Side-chain swaps in a nanobody designed against a SnoaL-like protein

The target is a SnoaL-like domain-containing protein from Alphaproteobacteria, and the sequence shown may be one domain of it. The site lies around its N-terminal helix and a neighbouring loop and strand near the C-terminus. The binder is a 112-residue nanobody, numbered sequentially along the chain rather than by an antibody scheme. All structures and binding outcomes described here come from computation, and none has been measured.

Target sequence: MDNAERMAIARACVDTSNDHDVDRIATMLAPDVAYRSSGVGAHDGAEAILAMNQVFFADYPDVCCDPENSRSIPDDEVEFDFTITLAGASHRGVERVFVGDNGRITRVEVER

Starting nanobody: EVQLVESGGGLVQAGGSLRLSCVASGITDSLENMAWYRQPPGNERDWVATIIFGQPLYADSVKGRFTVSRDNAKNTLYLQMNSLEPEDTATYYCWDRFSDIWGQGTLVTVSS

The two are predicted to dock like this:
């Protein structure tokens, strides 16, 4: 998989999350995907991540993540800076999205 | 066994159109996880367009000009190329993500 293709897949994941489309997010995740966030903690497996997403979007119905400065780091990783609005307050952070060879998301790391 | 055969390449003037075909055999996912790549003369293979879990994604250099599509009855992946530029000159390959099988390629030459 070309780095440009990997970055496009990672961007599609962010765009889908900004639509709060949990059903479409489900098609993008590996079954054993890992999620690690300084804000919402650790979640393992697609079912746990989707459940967390449903609660998060319900709690913050206007949440939007604005990525910038996307970059390909190791072979599978796409890293970007972001600004996220939560309950009217802006937060900055770094997100890492790991795209496996089959195009599914295998790991997400968020630090804010 | 997966086999991919590209066709439809040729010589075309800048601003013209071509449709590439990739006839697939042995694919079991209804062509939902396939891509088009191209190799310009003397350069590395670059990503062009992808279908990933049925969703089309495009490289920035071709977005708005190229369209990827499928005909499952014919087991054929298409790349419709419009508004061709000399920079689109390359050998075009189809790729099946899950088998990691490539076609032999079809040459597209865009003259100024």
């Amino acid at each position: 998989m070309d780095n440009a293709e990997r970055m496009a897949i990672a961007r599609a994941c962010v765009d889908t999350s900004n639509d709060h489309d949990v059903d479409r997010i489900a098609t993008m995740l590996a079954p054993d995907v890992a999620y690690r966030s300084s804000g919402v903690g650790a979640h393992d497996g697609a079912e746990a991540i989707l459940a967390m997403n449903q609660v998060f979007f319900a709690d913050y119905p206007d949440v939007c993540c604005d990525p910038e400065n996307s970059r390909s780091i190791p072979d599978d990783e796409v890293e970007f800076d972001f600004t996220i609005t939560l309950a009217g307050a802006s937060h900055r952070g770094v997100e890492r999205v790991f795209v496996g060879d089959n195009g599914r998301i295998t790991r997400v790391e968020v630090e804010r | 066994e997966v086999q991919l055969v590209e066709s439809g390449g040729g010589l075309v003037q800048a601003g013209g159109s071509l449709r590439l075909s990739c006839v697939a055999s042995g694919i079991t996912d209804s062509l939902e996880n396939m891509a088009w790549y191209r190799q310009p003369p003397g350069n590395e293979r670059d990503w062009v367009a992808t279908i990933i879990f049925g969703q089309p994604l495009y490289a920035d250099s071709v977005k708005g000009r190229f369209t990827v599509s499928r005909d499952n009855a014919k087991n054929t992946l298409y790349l419709q190329m419009n508004s061709l530029e000399p920079e689109d000159t390359a050998t075009y390959y189809c790729w099946d993500r899950f088998s990691d099988i490539w076609g032999q390629g079809t040459l597209v030459t865009v003259s100024s």

In the starting model, the binder's framework residues Y37 and W47 meet the target's D2 and the beginning of the helix. The target's E5 forms hydrogen bonds with the binder's Y37 and T50 and a salt bridge with its R97. Each trial alters the best design so far and is judged against it.

The first trial swaps E to R at position 32 in CDR1, where the glutamate has no steady contact with the target. The predicted effect is negative. The arginine finds no lasting partner either, although the binder's I52 now touches the target's G103 and its R97 reaches M1. These contacts do not explain the decline.

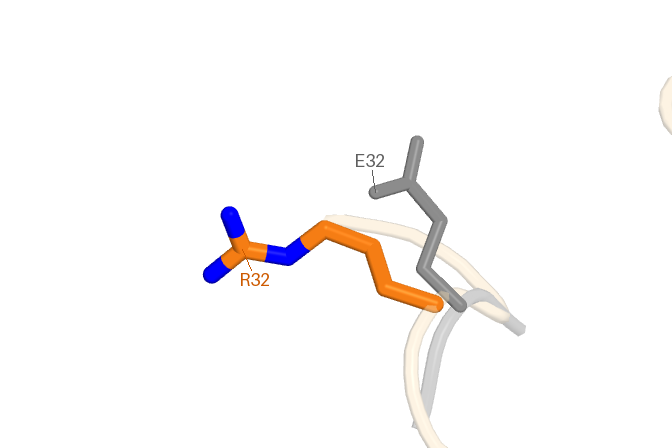
E to R at binder position 32, in the close-up colours of gray for the old side chain, orange for the new and blue for the target, which here has no residue near enough to draw. The close-ups each come from a single predicted structure, whose polar contacts are dashed; only those that persist from model to model count as bonds in the text.

The second trial combines A to Y at position 35, F to L at position 53 and F to Y at position 98. A35 in CDR1 grazes the target's E5, F53 in CDR2 lies against R104, and F98 in CDR3 rests on N102. The predicted effect is strongly negative, and the model cannot place the binder reliably. The much larger tyrosine may crowd E5, but no single swap can be blamed.

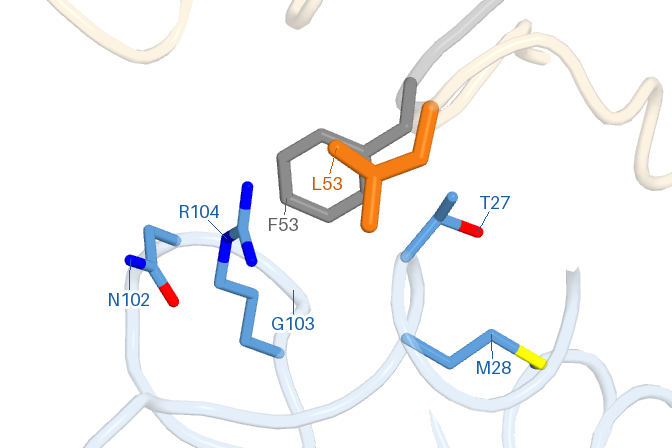
F to L at binder position 53, with target residues T27, M28, N102, G103 and R104.

The third trial changes only the phenylalanine resting on the target's N102, swapping F to D at position 98. Here the predicted effect is positive, and this becomes the best design so far. The aspartate only brushes N102, but the binder's N33 gains a hydrogen bond to that residue's backbone, while I52 reaches G103 and R97 reaches M1. A small acidic group probably suits this polar loop, with R104 nearby, better than an aromatic ring.

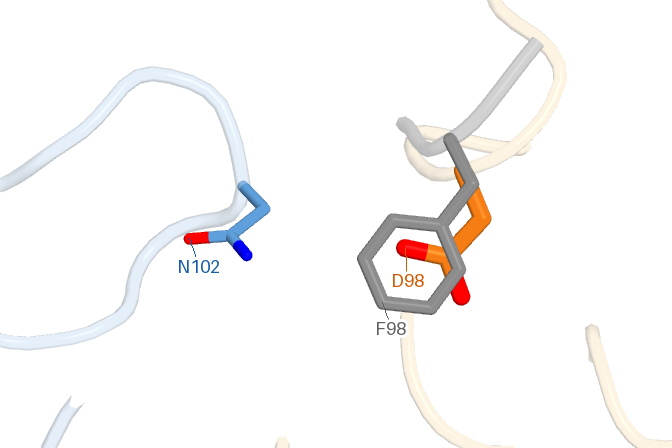
F to D at binder position 98, beside the target's N102.

The fourth trial makes the swaps E to R at position 32, I to Y at position 52 and P to L at position 56. Only I52, in CDR2, has a steady contact beforehand, with the target's G103. Together they have a positive predicted effect, and all are carried forward. Y52 lies against the target's I9, M28 and G103 and hydrogen-bonds to the G103 backbone. The binder's F53 gains contact with M28 and a backbone hydrogen bond to R24, Q55 bonds to T16, and D98 now forms a salt bridge with R104. L56 has no steady partner, and R32 sits near the like-charged R104. The tyrosine is a plausible source of the gain, but this trial cannot separate the swaps.

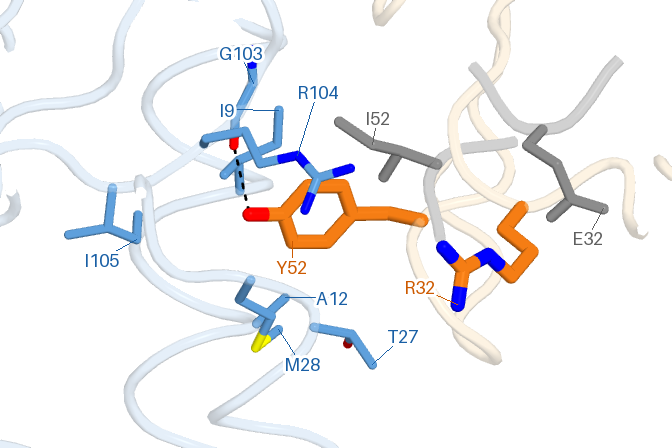
I to Y at binder position 52 and E to R at position 32, with target residues including I9, M28, G103 and R104.

In the fifth trial the swap is R to F at position 97 in CDR3, where the arginine touches the target's M1 and N102 and pairs with E5. The effect on predicted binding is negative. The ring contacts M1, E5, N102 and G103 but cannot form the salt bridge. The hydrogen bonds from the binder's N33 and Q55 also disappear, as does the contact of L57 with A12. Nonpolar contact seems a poor substitute for a charge beside E5.

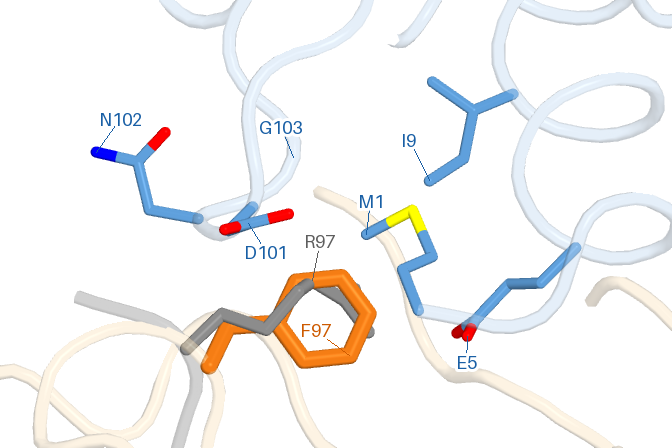
R to F at binder position 97, with target residues including M1, E5, N102 and G103.

The sixth trial swaps D to E at position 98, lengthening the side chain that pairs with the target's R104. The predicted effect is neutral, and the aspartate stays. Glutamate makes the same salt bridge, which suggests that the charge matters more than the exact reach.

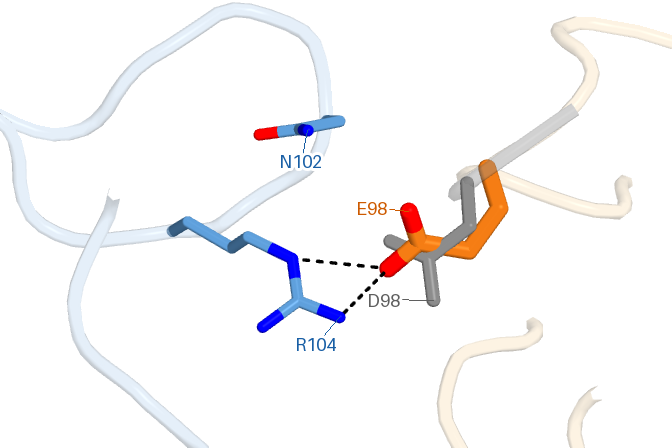
D to E at binder position 98, with the target's N102 and R104.

The seventh trial swaps L to S at position 57, a CDR2 residue lying across A8, I9 and A12 of the target's helix. A strongly negative effect is predicted, with no dependable arrangement of the complex. Serine is short and polar, so it probably leaves uncovered a hydrophobic patch that helps to seat the binder.

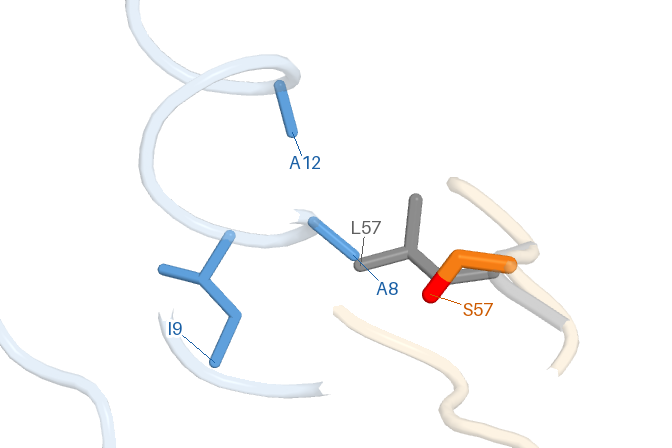
L to S at binder position 57, with the variant overlaid on the earlier design's pose beside the target's A8, I9 and A12.

The eighth trial swaps Y to M at position 52, where the tyrosine contacts the target's I9, M28 and G103 and bonds to the G103 backbone. The predicted effect is negative. Methionine still touches I9 and G103 but loses M28 and the hydrogen bond. The binder's F53 also loses M28 and its bond to R24, and Q55 lets go of T16. The tyrosine therefore appears to support the neighbouring CDR2 contacts as well as its own.

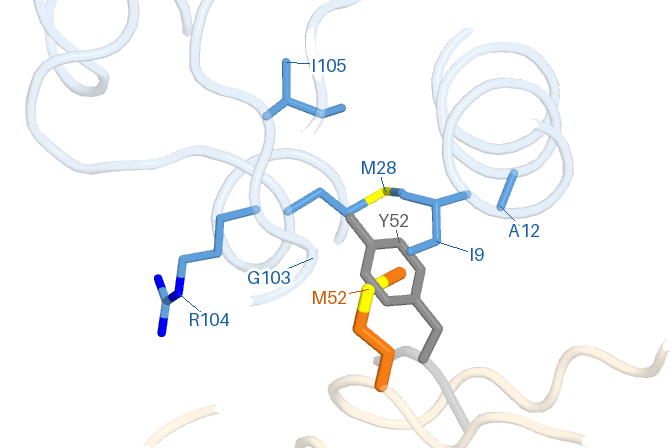
Y to M at binder position 52, with target residues including I9, M28 and G103.

The ninth trial returns to the leucine over the target's A8, I9 and A12, swapping L to F at position 57. For this variant the predicted effect is strongly negative. Phenylalanine touches the same residues, but the binder's W47 loses its backbone hydrogen bond to D2 and its contact with A8, and F53 loses M28. The larger ring probably pushes the binder out of position. Taken with the serine result, this suggests that both size and hydrophobicity matter here.

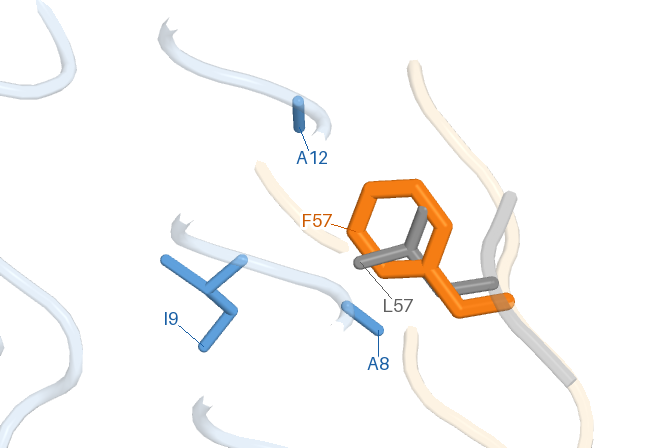
L to F at binder position 57, with the target's A8, I9 and A12.

The tenth trial swaps Y to R at position 52, again replacing the ring that spans the target's I9, M28 and G103. The predicted effect is large and negative. Arginine keeps the contact with I9 and a hydrogen bond to the G103 backbone but no longer reaches M28. Close contact is also lost between the binder's Y37 and E5, F53 and M28, and L57 and A12. The hydrogen bond alone is apparently not enough, and a charge probably fits poorly among these nonpolar residues.

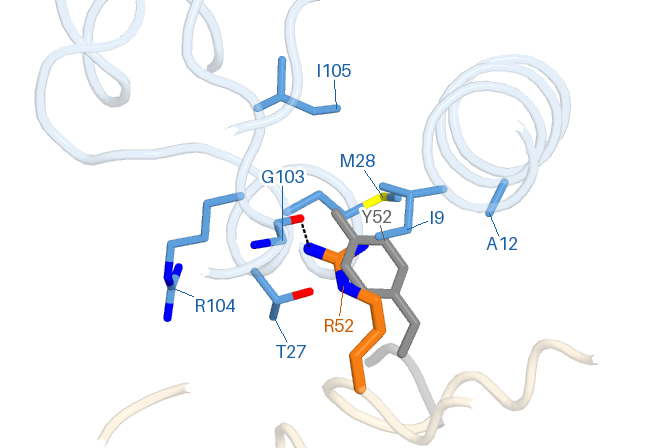
Y to R at binder position 52, with target residues including I9, M28, G103 and R104.

In the eleventh trial, D to V at position 98 replaces the acidic partner of the target's R104. The predicted effect is negative. Valine makes no steady contact, the binder's F53 loses M28, and R32 is no longer close to R104. Relief of that like-charge pairing does not seem to make up for the missing salt bridge.

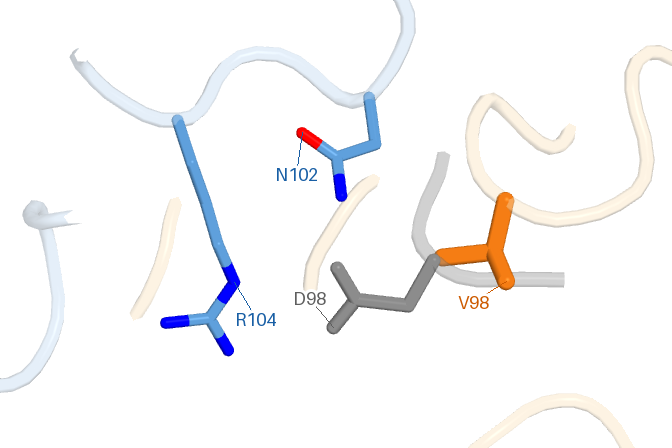
D to V at binder position 98, with the target's N102 and R104.

The twelfth trial combines Y to R at position 52, R to I at position 97 and D to H at position 98. The old residues provide the contacts around the target's I9, M28 and G103, the salt bridge to E5 and the salt bridge to R104, respectively. The predicted effect is strongly negative, and no trustworthy docking emerges. Arginine at position 52 is damaging on its own, and removing both salt-bridging residues probably adds to the harm, though the shares are unknown.

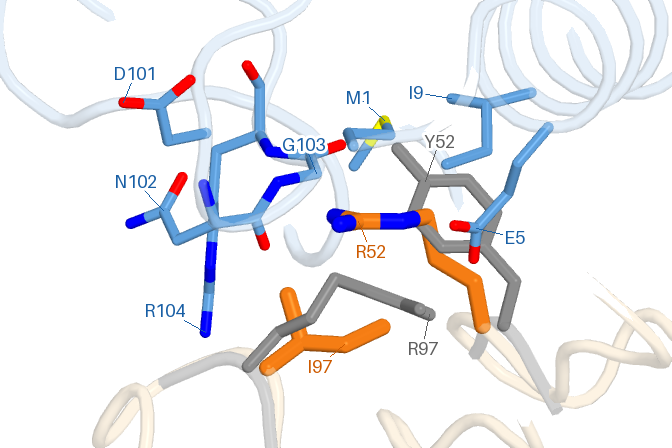
Y to R at binder position 52 and R to I at position 97, with the variant overlaid on the earlier design's pose near target residues including E5, I9, G103 and R104.

The thirteenth trial swaps F to K at position 53. The phenylalanine lies against the target's T27, M28 and R104, and its backbone bonds to R24. The model predicts a strongly negative effect. Lysine still touches T27 and M28, but it brings a positive charge close to R104, and the salt bridge from the binder's D98 is lost. Repulsion probably disturbs an arginine that the ring had helped to position.

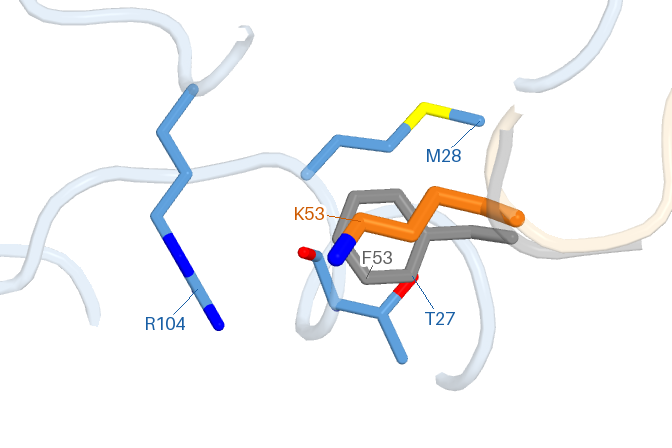
F to K at binder position 53, with the target's T27, M28 and R104.

The fourteenth trial swaps Q to A at position 55 in CDR2, where the glutamine hydrogen-bonds to the target's T16 and touches R24. The predicted effect is negligible, and the glutamine is retained. Alanine only skims A12 and R24, so the bond to T16 seems to contribute little, perhaps because water can replace it.

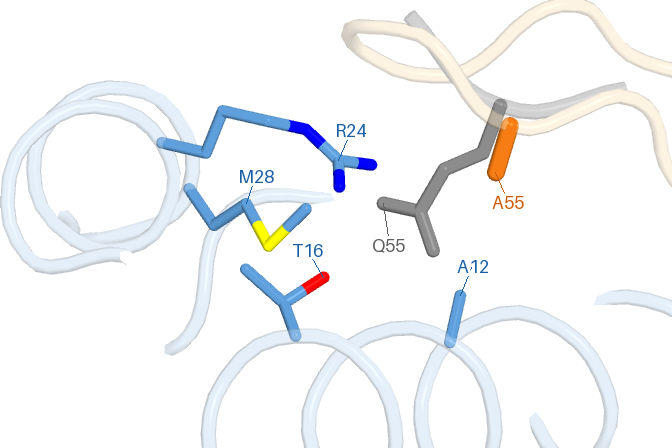
Q to A at binder position 55, with the target's A12, T16, R24 and M28.

The fifteenth trial swaps F to Q at position 53, replacing the ring beside the target's T27, M28 and R104. Its predicted effect is negative. Glutamine touches T27 and bonds to its backbone but gives up M28 and R104. The binder also loses the bond from N33 to N102 and the salt bridge from D98. The smaller penalty than with lysine suggests that losing the ring is costly and that a positive charge costs more still.

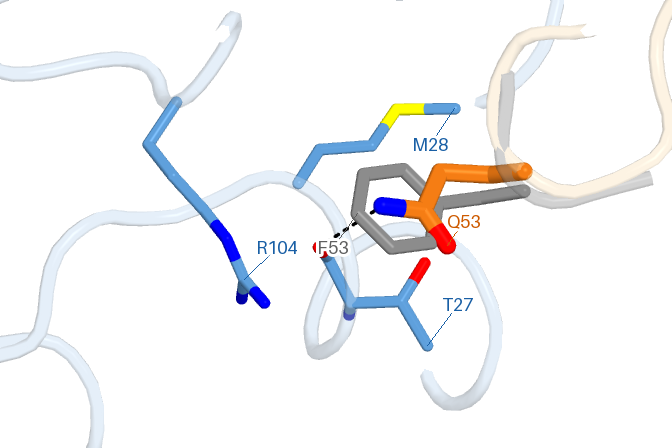
F to Q at binder position 53, with the target's T27, M28 and R104.

The sixteenth trial swaps R to K at position 97, where the arginine contacts the target's M1 and N102 and forms a salt bridge with E5. The predicted effect is positive, making this the best design so far. Lysine keeps all these interactions, so the contacts do not explain the gain. Its slimmer end group may simply fit more easily.

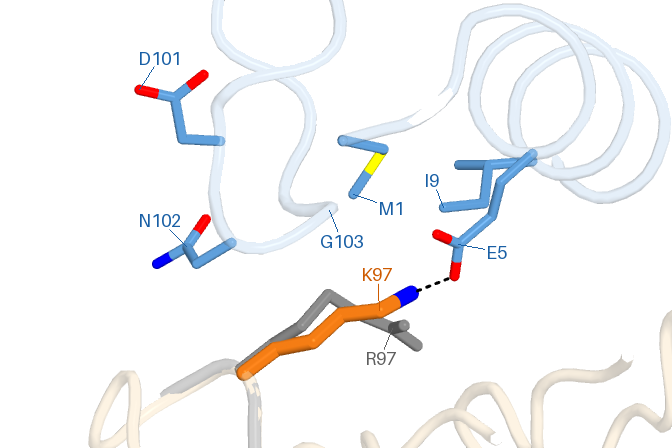
R to K at binder position 97, with target residues including M1, E5 and N102.

The seventeenth trial combines N to M at position 33, T to V at position 50 and K to T at position 97. N33 bonds to the backbone of the target's N102, T50 bonds to E5, and K97 pairs with E5 while touching M1 and N102. The combination has a strongly negative predicted effect. M33 meets M1 and G103, V50 hardly reaches E5, and T97 keeps only N102. The binder's F53 loses its hold on R24 and M28, and D98 loses its salt bridge. Stripping polar partners from E5 is a likely cause, although no swap is isolated.

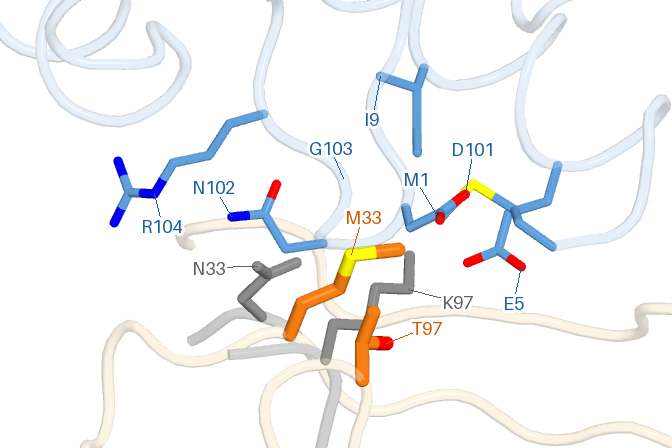
K to T at binder position 97 and N to M at position 33, with target residues including M1, E5, N102 and G103.

The eighteenth trial swaps K to I at position 97, replacing the lysine that touches the target's M1 and N102 and pairs with E5. The predicted effect is negative, so the lysine stays. Isoleucine preserves the contacts with M1 and N102 but not the salt bridge, which, as with phenylalanine, points to the value of the charge.

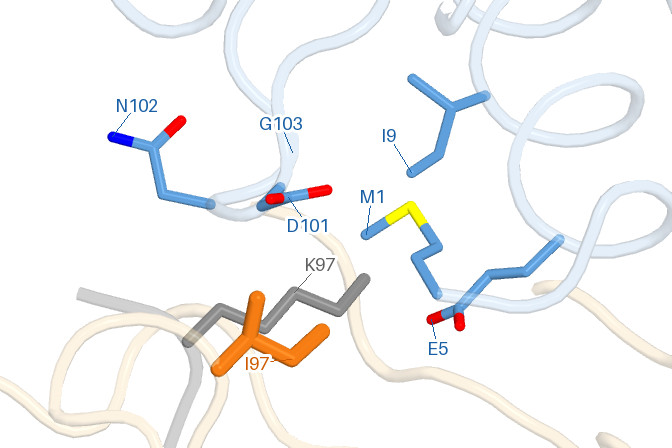
K to I at binder position 97, with target residues including M1, E5 and N102.

The best design overall comes from the sixteenth trial and carries R32, Y52, L56, K97 and D98 in place of the starting residues. It is predicted to be far better than the start, and its interface is modelled with confidence.

Final nanobody: EVQLVESGGGLVQAGGSLRLSCVASGITDSLRNMAWYRQPPGNERDWVATIYFGQLLYADSVKGRFTVSRDNAKNTLYLQMNSLEPEDTATYYCWDKDSDIWGQGTLVTVSS

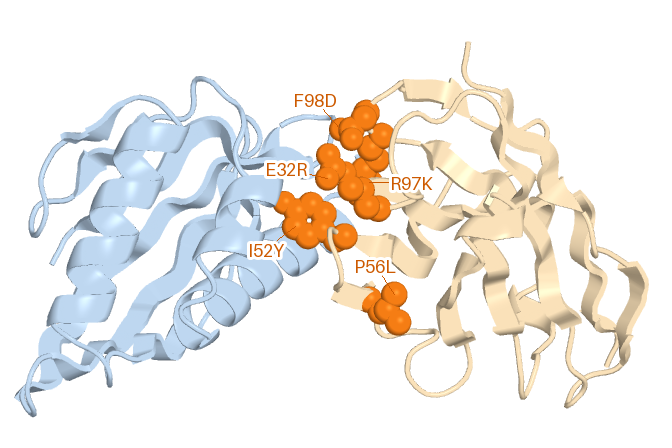
The whole final complex, with the target in pale blue, the binder in pale orange and the side chains that differ from the start as orange spheres.

The predictions favor a binder that covers the target's nonpolar surface closely and answers the charges beside it. Binder position 57 does best with leucine over A8, I9 and A12, and accepts neither a small polar residue nor a bulky ring in the swaps tried. Position 52 favors tyrosine, which joins contact with I9 and M28 to a backbone hydrogen bond at G103. Position 53 favors phenylalanine against T27, M28 and R104. Position 97 needs a positive charge for the target's E5, preferably lysine, and position 98 an acid for R104, either aspartate or glutamate.

The binder's Y37, W47 and T50 engage the region around the target's D2 and E5, and N33 bonds to N102, but none is tested alone. Position 55 tolerates alanine, and no benefit is established for R32 or L56 individually. The predictions argue against positive charges at positions 52 and 53, against giving up the rings there, and against trading either salt bridge for a hydrophobic side chain.